Designing an antibody against thioredoxin

The target is thioredoxin, a small protein that reduces disulfide bonds. The site addressed here combines the region around its active-site cysteines with a neighbouring helix and loops.

Target sequence: METQIEHLNVKSIIENNGNVLLDFYAEWCGPCQKLLPTIHKLTDELKDDVLIQKVDVDDYQELAAKYSIRNIPTLIFFKNGKPVDRHTGLITERNLRDKINRLA

Starting antibody Fv: VH: QVQLVESGGGVVQPGGSLRLSCAASGFTSSNNVMHWVRQVPGKGLEWVAIISYNGLIKYYADSVQGRFTISRDNSKKTLFLRMNSLRAEDTAVYYCAKDEGKRLGYAYWGQGTLVTVSS VL: DIQMTQSPSTLSASVGDRVTITCRASQGIKTAVAWYQQKPGKAPKLLIYKASNLQSGVPSRFSGSGSGTEFTLTITSLQPEDFATYYCQQTYDGFTFGQGTKVEIK

Structure prediction before any mutation:
């Protein structure tokens, strides 16, 4: 990498927060764009319950490889540093809330 | 200087197979999202396929889904398109192109390789 | 799939003319549009990205505008080297090209 870019420290995020949701996406992904309003809404509403972190697969290619991201959007749910659930594709707000509530 | 060079085009019968290659030089190719784009001579451009930098995320145009496979070998800085069950409508010049990310477009293209599907 | 419709399909113009090419998306795509120039026997050349940003090395007589569903490419003083075919491409959901606009000498 020839240009210095500030990188997201996902390991620190996952380890230092109890409940974490990683949202793997790309700007060119239509389903990702459709999911975005839901992600923004829940990020605001559930900020005390879960840390929701978007991960651009074009920027974080090694991280996407680590979690074997083959399709986007992909949501990976972490509890106390460990992955506990995974969802690929669109998801309704209701189902996303249910998955987040199970982290409690 | 970034260069992309396609190879592997030729004449093939309907139902046949070909593998195209795109050799990349002059950049860290392992960090690039790559595409195949084709053009029937005298006609417009048609996007064919995308592959992520690590080779795991792949998407195809509906017209080629199930018949074409995009892949890459980052150690050799080479992009591939394996084309099976070829049809007359697959006749085109095939370009590889480098996606600059963040909707910055395709700044680098190869000069293309011609695939002709005819009896 | 998002369809991109260019107009006109062919345009006749003289050196010095102002030329405008329009591209319409079948649904809203924000500013996720690129414009390319292609001369016969050559690969396409990127002119504009994100609807309005000029690619490095492209003359300032080229400009792009639009958002949502309507996009334009403008050449403010056509030069002899600008006679070519122009394509828009959406990159919002997929990577669909318009069918092209051929700019010919009048």

All structures and outcomes below are predictions from computation, and none has been checked by experiment. Numbering runs sequentially along each chain. Antibody residues are labelled VH or VL, and unlabelled residues belong to the target.

At the start, VH Ile50, VH Tyr59 and VL Phe95 surround the target's Trp28. The VH CDR2 loop lies along Gln61, Ala65 and Arg70, while VH Lys102 pairs with Asp56 and Asp59.

Q: What does VH L56P + VL G94D do to the starting design?

A: Computed binding drops sharply. VH Leu56 originally rests against Ala65 and Arg70, and VL Gly94 grazes Trp28. The mutant cannot be placed reliably on the target, so its contacts are unknown. Proline may distort the loop, or aspartate may be unwelcome beside the tryptophan ring.

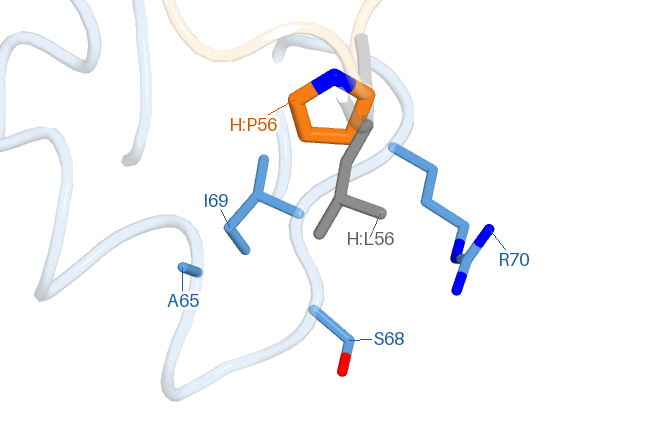
VH L56P near Ala65, Ser68, Ile69 and Arg70, with the old side chain gray, the new one orange and target residues blue. Each close-up shows one of several predicted models, with close polar atoms joined by dashes; the text follows the consensus of the predictions, so the two can differ.

Q: How does VH I50F + VH Y53L fare?

A: Predicted affinity is far lower than at the start, and no dependable complex emerges. Phenylalanine may be too bulky where VH Ile50 meets Trp28, and leucine may not cover Gln61 as VH Tyr53 does. Either substitution could be responsible.

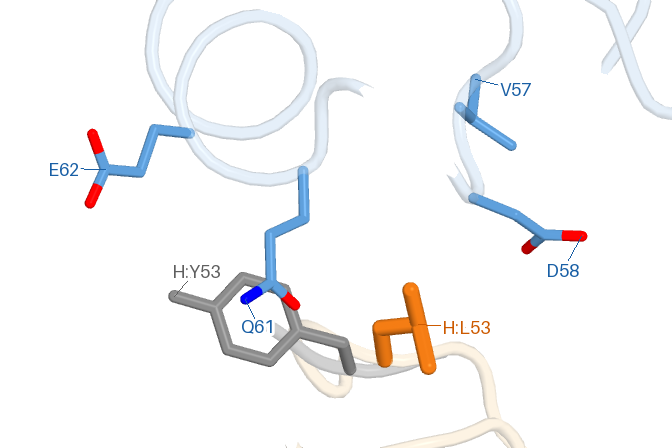
VH Y53L with Val57, Asp58, Gln61 and Glu62.

Q: What follows from VL F95D alone?

A: It is expected to hurt badly. The ring of VL Phe95 lies against Trp28, and with aspartate there the binding geometry becomes uncertain. A short, charged side chain probably gives up that nonpolar contact and is costly to shield from water.

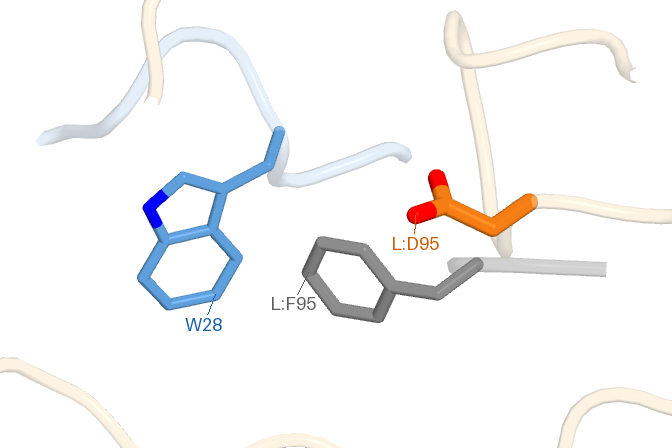
VL F95D beside Trp28.

Q: And VH V33T + VH R103Y?

A: This mutant is predicted to bind far worse, with no trustworthy placement. In the starting design, VH Val33 only brushes Asp58, and VH Arg103 hydrogen-bonds to the Glu27 backbone. Losing a positive charge near acidic residues could be the cause, but the threonine may also contribute.

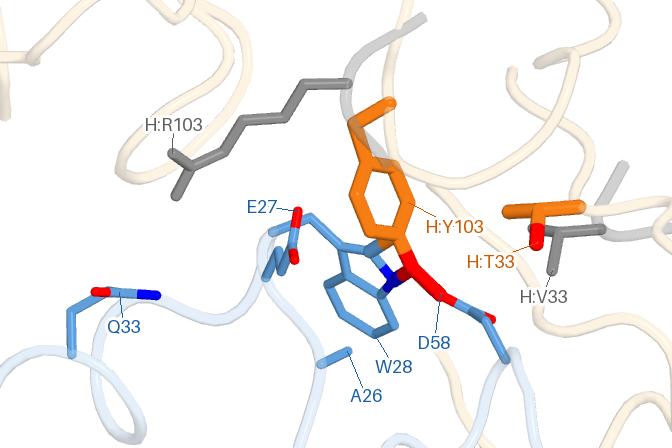
VH R103Y and VH V33T with Glu27, Trp28, Gln33 and Asp58.

Q: What happens with VH I50L + VH I57V?

A: The pair is predicted to destabilize the complex severely, so the starting design remains the best so far. There, VH Ile50 contacts Trp28, and VH Ile57 fits against Val57, Ile69 and Arg70. The mutant's contacts cannot be assigned, but both replacements are still hydrophobic, which suggests that exact shape matters at one or both positions.

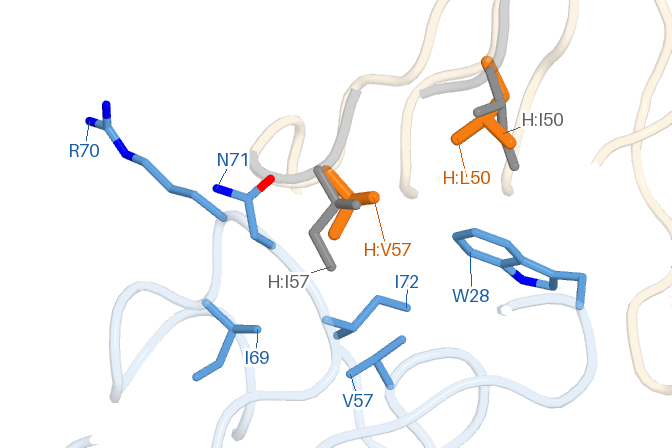
VH I57V and VH I50L laid onto the earlier design's pose, with Trp28, Val57, Ile69 and Arg70.

Q: Where does VH V33N + VH S52N lead?

A: Computed binding goes up, making this the best design so far. VH Asn33 hydrogen-bonds to Asp58, which valine's side chain cannot do, while VH position 52 has no lasting target contact before or after. The new bond is a plausible cause, although neither substitution is tested alone.

Elsewhere, VH Arg103 gains a salt bridge to Glu27, and VL Gly94 gains a backbone-to-backbone hydrogen bond with Trp28. VH Tyr53 takes over from VH Asn54 in bonding to the Gln61 backbone.

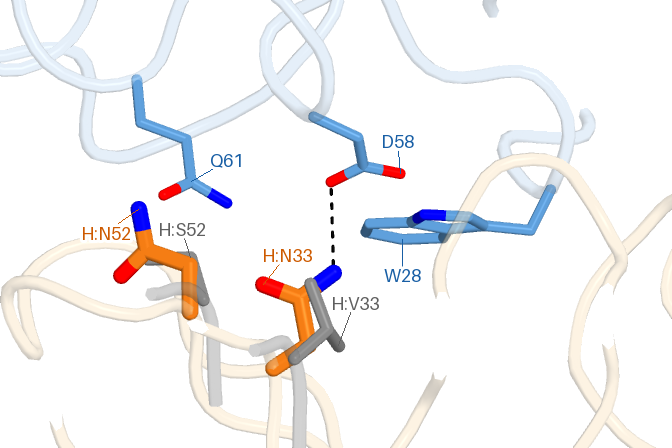
VH V33N and VH S52N with Trp28, Asp58 and Gln61.

Q: With both asparagines carried forward, what does VH K102R do?

A: Predicted affinity is about the same, and the lysine stays. In this background VH Lys102 only skims Thr3, Gln4, Ile5, Glu27 and Asp59. Arginine settles against Asp59 and forms a salt bridge, yet the closer contact brings no evident benefit.

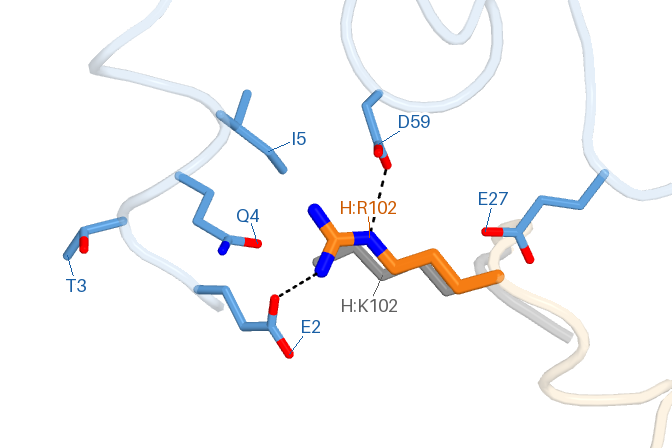
VH K102R with Thr3, Gln4, Ile5, Glu27 and Asp59.

Q: What about VH K102L + VL G94F?

A: Computed binding falls steeply, and the model finds no convincing arrangement. Leucine removes the charge of VH Lys102 near Glu27 and Asp59. Phenylalanine adds a large ring where VL Gly94 bonds to the Trp28 backbone. Lost attraction, crowding or both could explain the fall.

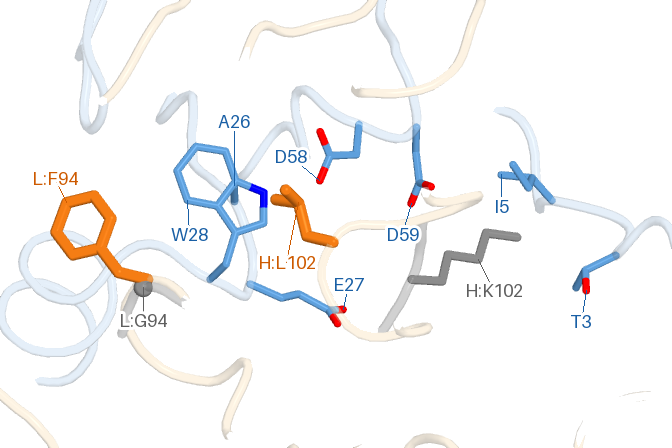
VH K102L and VL G94F laid onto the earlier design's pose, with Glu27, Trp28, Asp58 and Asp59.

Q: How does the complex respond to VH N54T?

A: The substitution is predicted to stabilize it and joins the best design so far. VH Asn54 has only glancing contact with Gln61 and Ala65, whereas threonine sits against Ala65, perhaps because its methyl group suits that small nonpolar side chain. VH Leu56 also closes onto Ala65. VH Tyr53 now bonds to Gln61 through its own backbone, replacing its bond to the target's backbone.

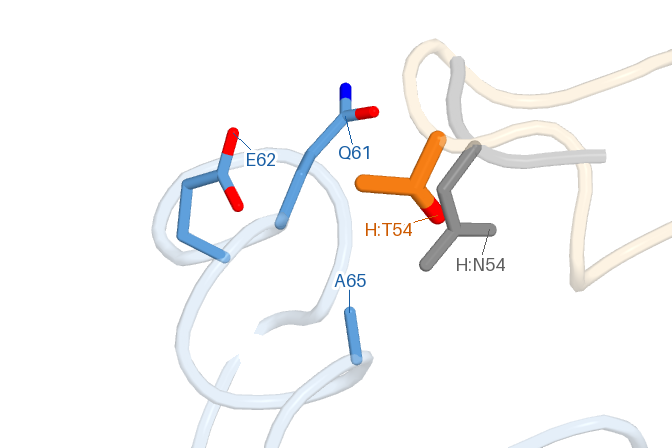
VH N54T with Gln61, Glu62 and Ala65.

Q: On that background, what is the effect of VH K102F?

A: Predicted affinity is much lower. In the best design so far, VH Lys102 lies against Asp59 and forms salt bridges with Glu27, Asp56 and Asp59. Phenylalanine cannot make such bridges, and the mutant's position on the target is unresolved. This acidic patch appears to need a positive partner.

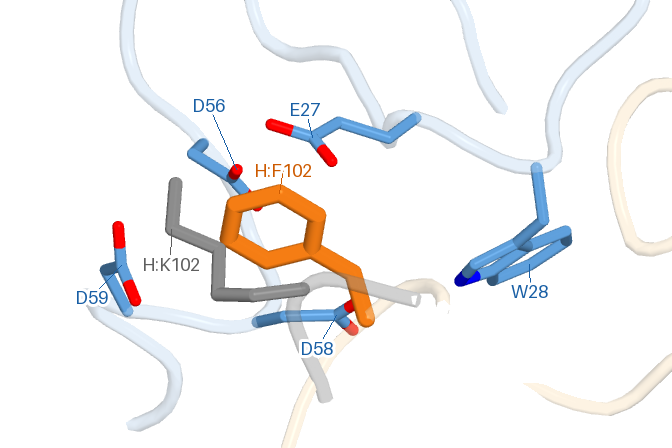
VH K102F laid onto the earlier design's pose, with Glu27, Asp56, Asp58 and Asp59.

Q: What comes of VH L56F + VL F95W?

A: Computed binding hardly moves, and neither is kept. VH Phe56 extends the leucine's contact with Ala65 to Ser68 and Arg70, while VL Trp95 meets Trp28 as phenylalanine does. Touching more of the target does not necessarily improve the prediction.

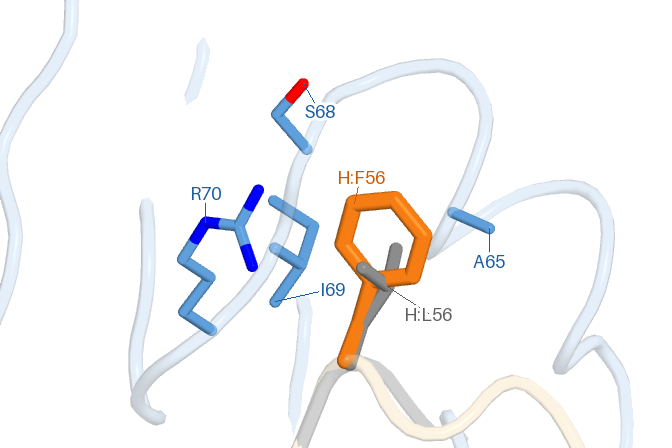
VH L56F with Ala65, Ser68, Ile69 and Arg70.

Q: And VL F95W by itself?

A: It is expected neither to help nor to hurt, so phenylalanine remains. The contact with Trp28 persists, and VH Arg103 comes to rest on Glu27. Set beside the aspartate mutant, this suggests that either aromatic ring supplies the surface needed here.

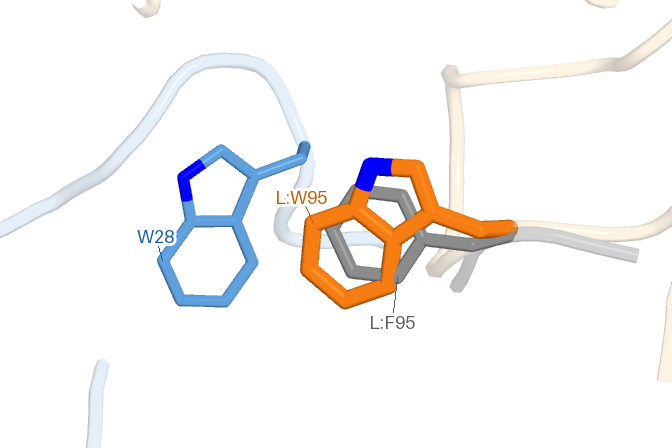
VL F95W beside Trp28.

Q: What does VH N52A + VH T54D bring?

A: The mutant is predicted to bind much worse and is set aside. Alanine loses the faint contact of VH Asn52 with Gln61. Where VH Thr54 sits against Ala65, aspartate merely grazes Gln61 and Ala65. The bond from VH Tyr53 to Gln61 and the contact of VH Leu56 with Ala65 also disappear. A negative charge may fit poorly against this helix, though the alanine could also unsettle the loop.

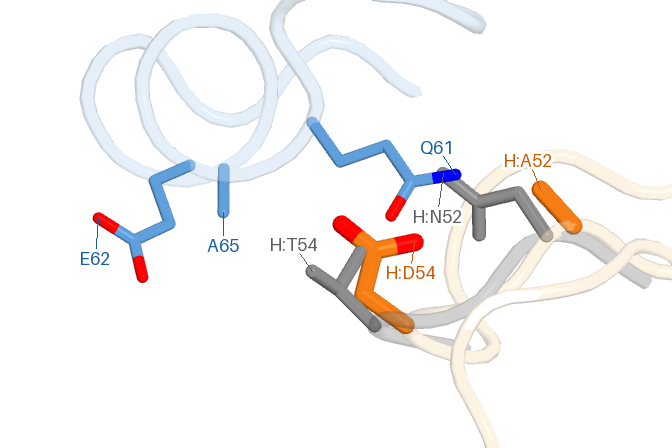
VH T54D and VH N52A with Gln61, Glu62 and Ala65.

Q: How does VH K102R behave now that VH Thr54 is present?

A: Predicted affinity is again essentially unchanged, and lysine is retained. Arginine keeps the close contact with Asp59 and the salt bridges to Asp56 and Asp59, but lacks the one to Glu27. The charge seems to matter more than which residue carries it.

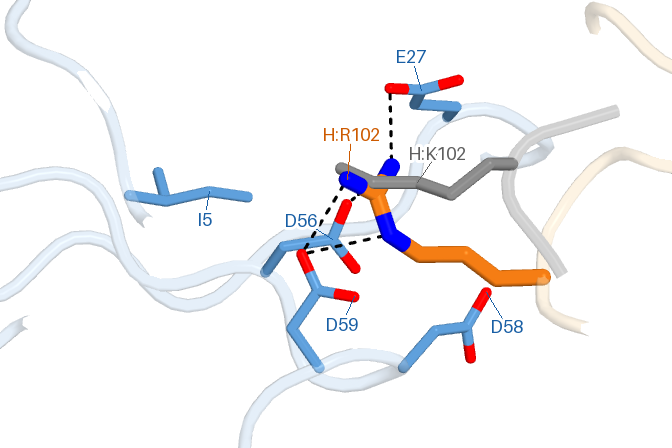
VH K102R with Glu27, Asp56, Asp58 and Asp59.

Q: What should we expect from VH S29D?

A: Computed binding stays level, and the substitution is not adopted. Neither serine nor aspartate at this CDR1 position holds a steady contact with the target, which probably explains the indifference.

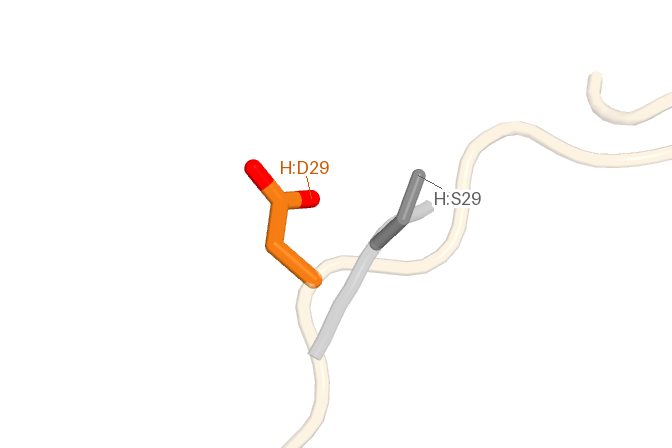
VH S29D, with no target residue close enough to be drawn.

Q: What is the result of VH K102R + VL G94L?

A: Predicted affinity is higher, and both are kept. VL Leu94 preserves the glycine's backbone hydrogen bond with Trp28 and adds packing against that residue. VH Arg102 stays against Asp59, retaining only that salt bridge, and VL Lys30 gains a hydrogen bond to Gln33. Since VH K102R alone is neutral on the same background, the leucine is the likely source of the gain, though it may depend on the arginine.

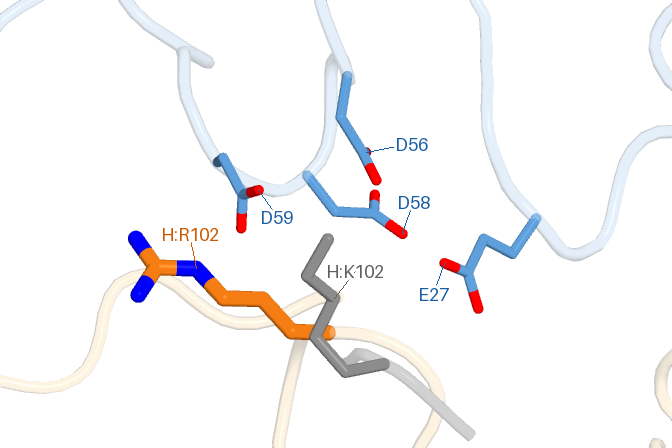
VH K102R with Glu27, Asp56, Asp58 and Asp59.

This last mutant is the best design overall and is predicted to bind far better than the start, with a confidently modelled interface. It carries VH V33N + VH S52N + VH N54T + VH K102R + VL G94L.

Final sequence: VH: QVQLVESGGGVVQPGGSLRLSCAASGFTSSNNNMHWVRQVPGKGLEWVAIINYTGLIKYYADSVQGRFTISRDNSKKTLFLRMNSLRAEDTAVYYCAKDEGRRLGYAYWGQGTLVTVSS VL: DIQMTQSPSTLSASVGDRVTITCRASQGIKTAVAWYQQKPGKAPKLLIYKASNLQSGVPSRFSGSGSGTEFTLTITSLQPEDFATYYCQQTYDLFTFGQGTKVEIK

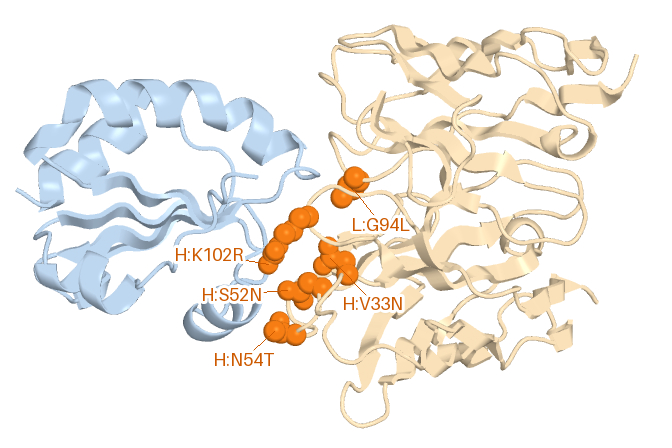
The whole final complex, with the target pale blue, the antibody pale orange and side chains that differ from the start as orange spheres.

For this site, the predictions favor a nonpolar enclosure around Trp28, built from VH Ile50, VH Tyr59, VL Leu94 and an aromatic ring at VL position 95. Hydrogen bonds to the backbones of Trp28 and Ile72 accompany it. On one side, VH Ile57 fits against Val57, Ile69 and Arg70, while VH Tyr53, VH Thr54 and VH Leu56 cover Gln61 and Ala65. On the other, VL Lys30 and VL Tyr92 meet Gln33, and VL Asp93 meets Gly30. Toward the acidic patch, the predictions favor a hydrogen-bond donor at VH position 33 facing Asp58, and lysine or arginine at VH position 102 facing Asp59.

They argue most directly against aspartate at VL position 95 and a hydrophobic replacement for the charge at VH position 102. With less certainty, because those substitutions come in pairs, they also disfavor reshaping VH Ile50 or VH Ile57, replacing VH Tyr53 or VH Arg103, proline at VH position 56, aspartate at VH position 54, and aspartate or phenylalanine at VL position 94.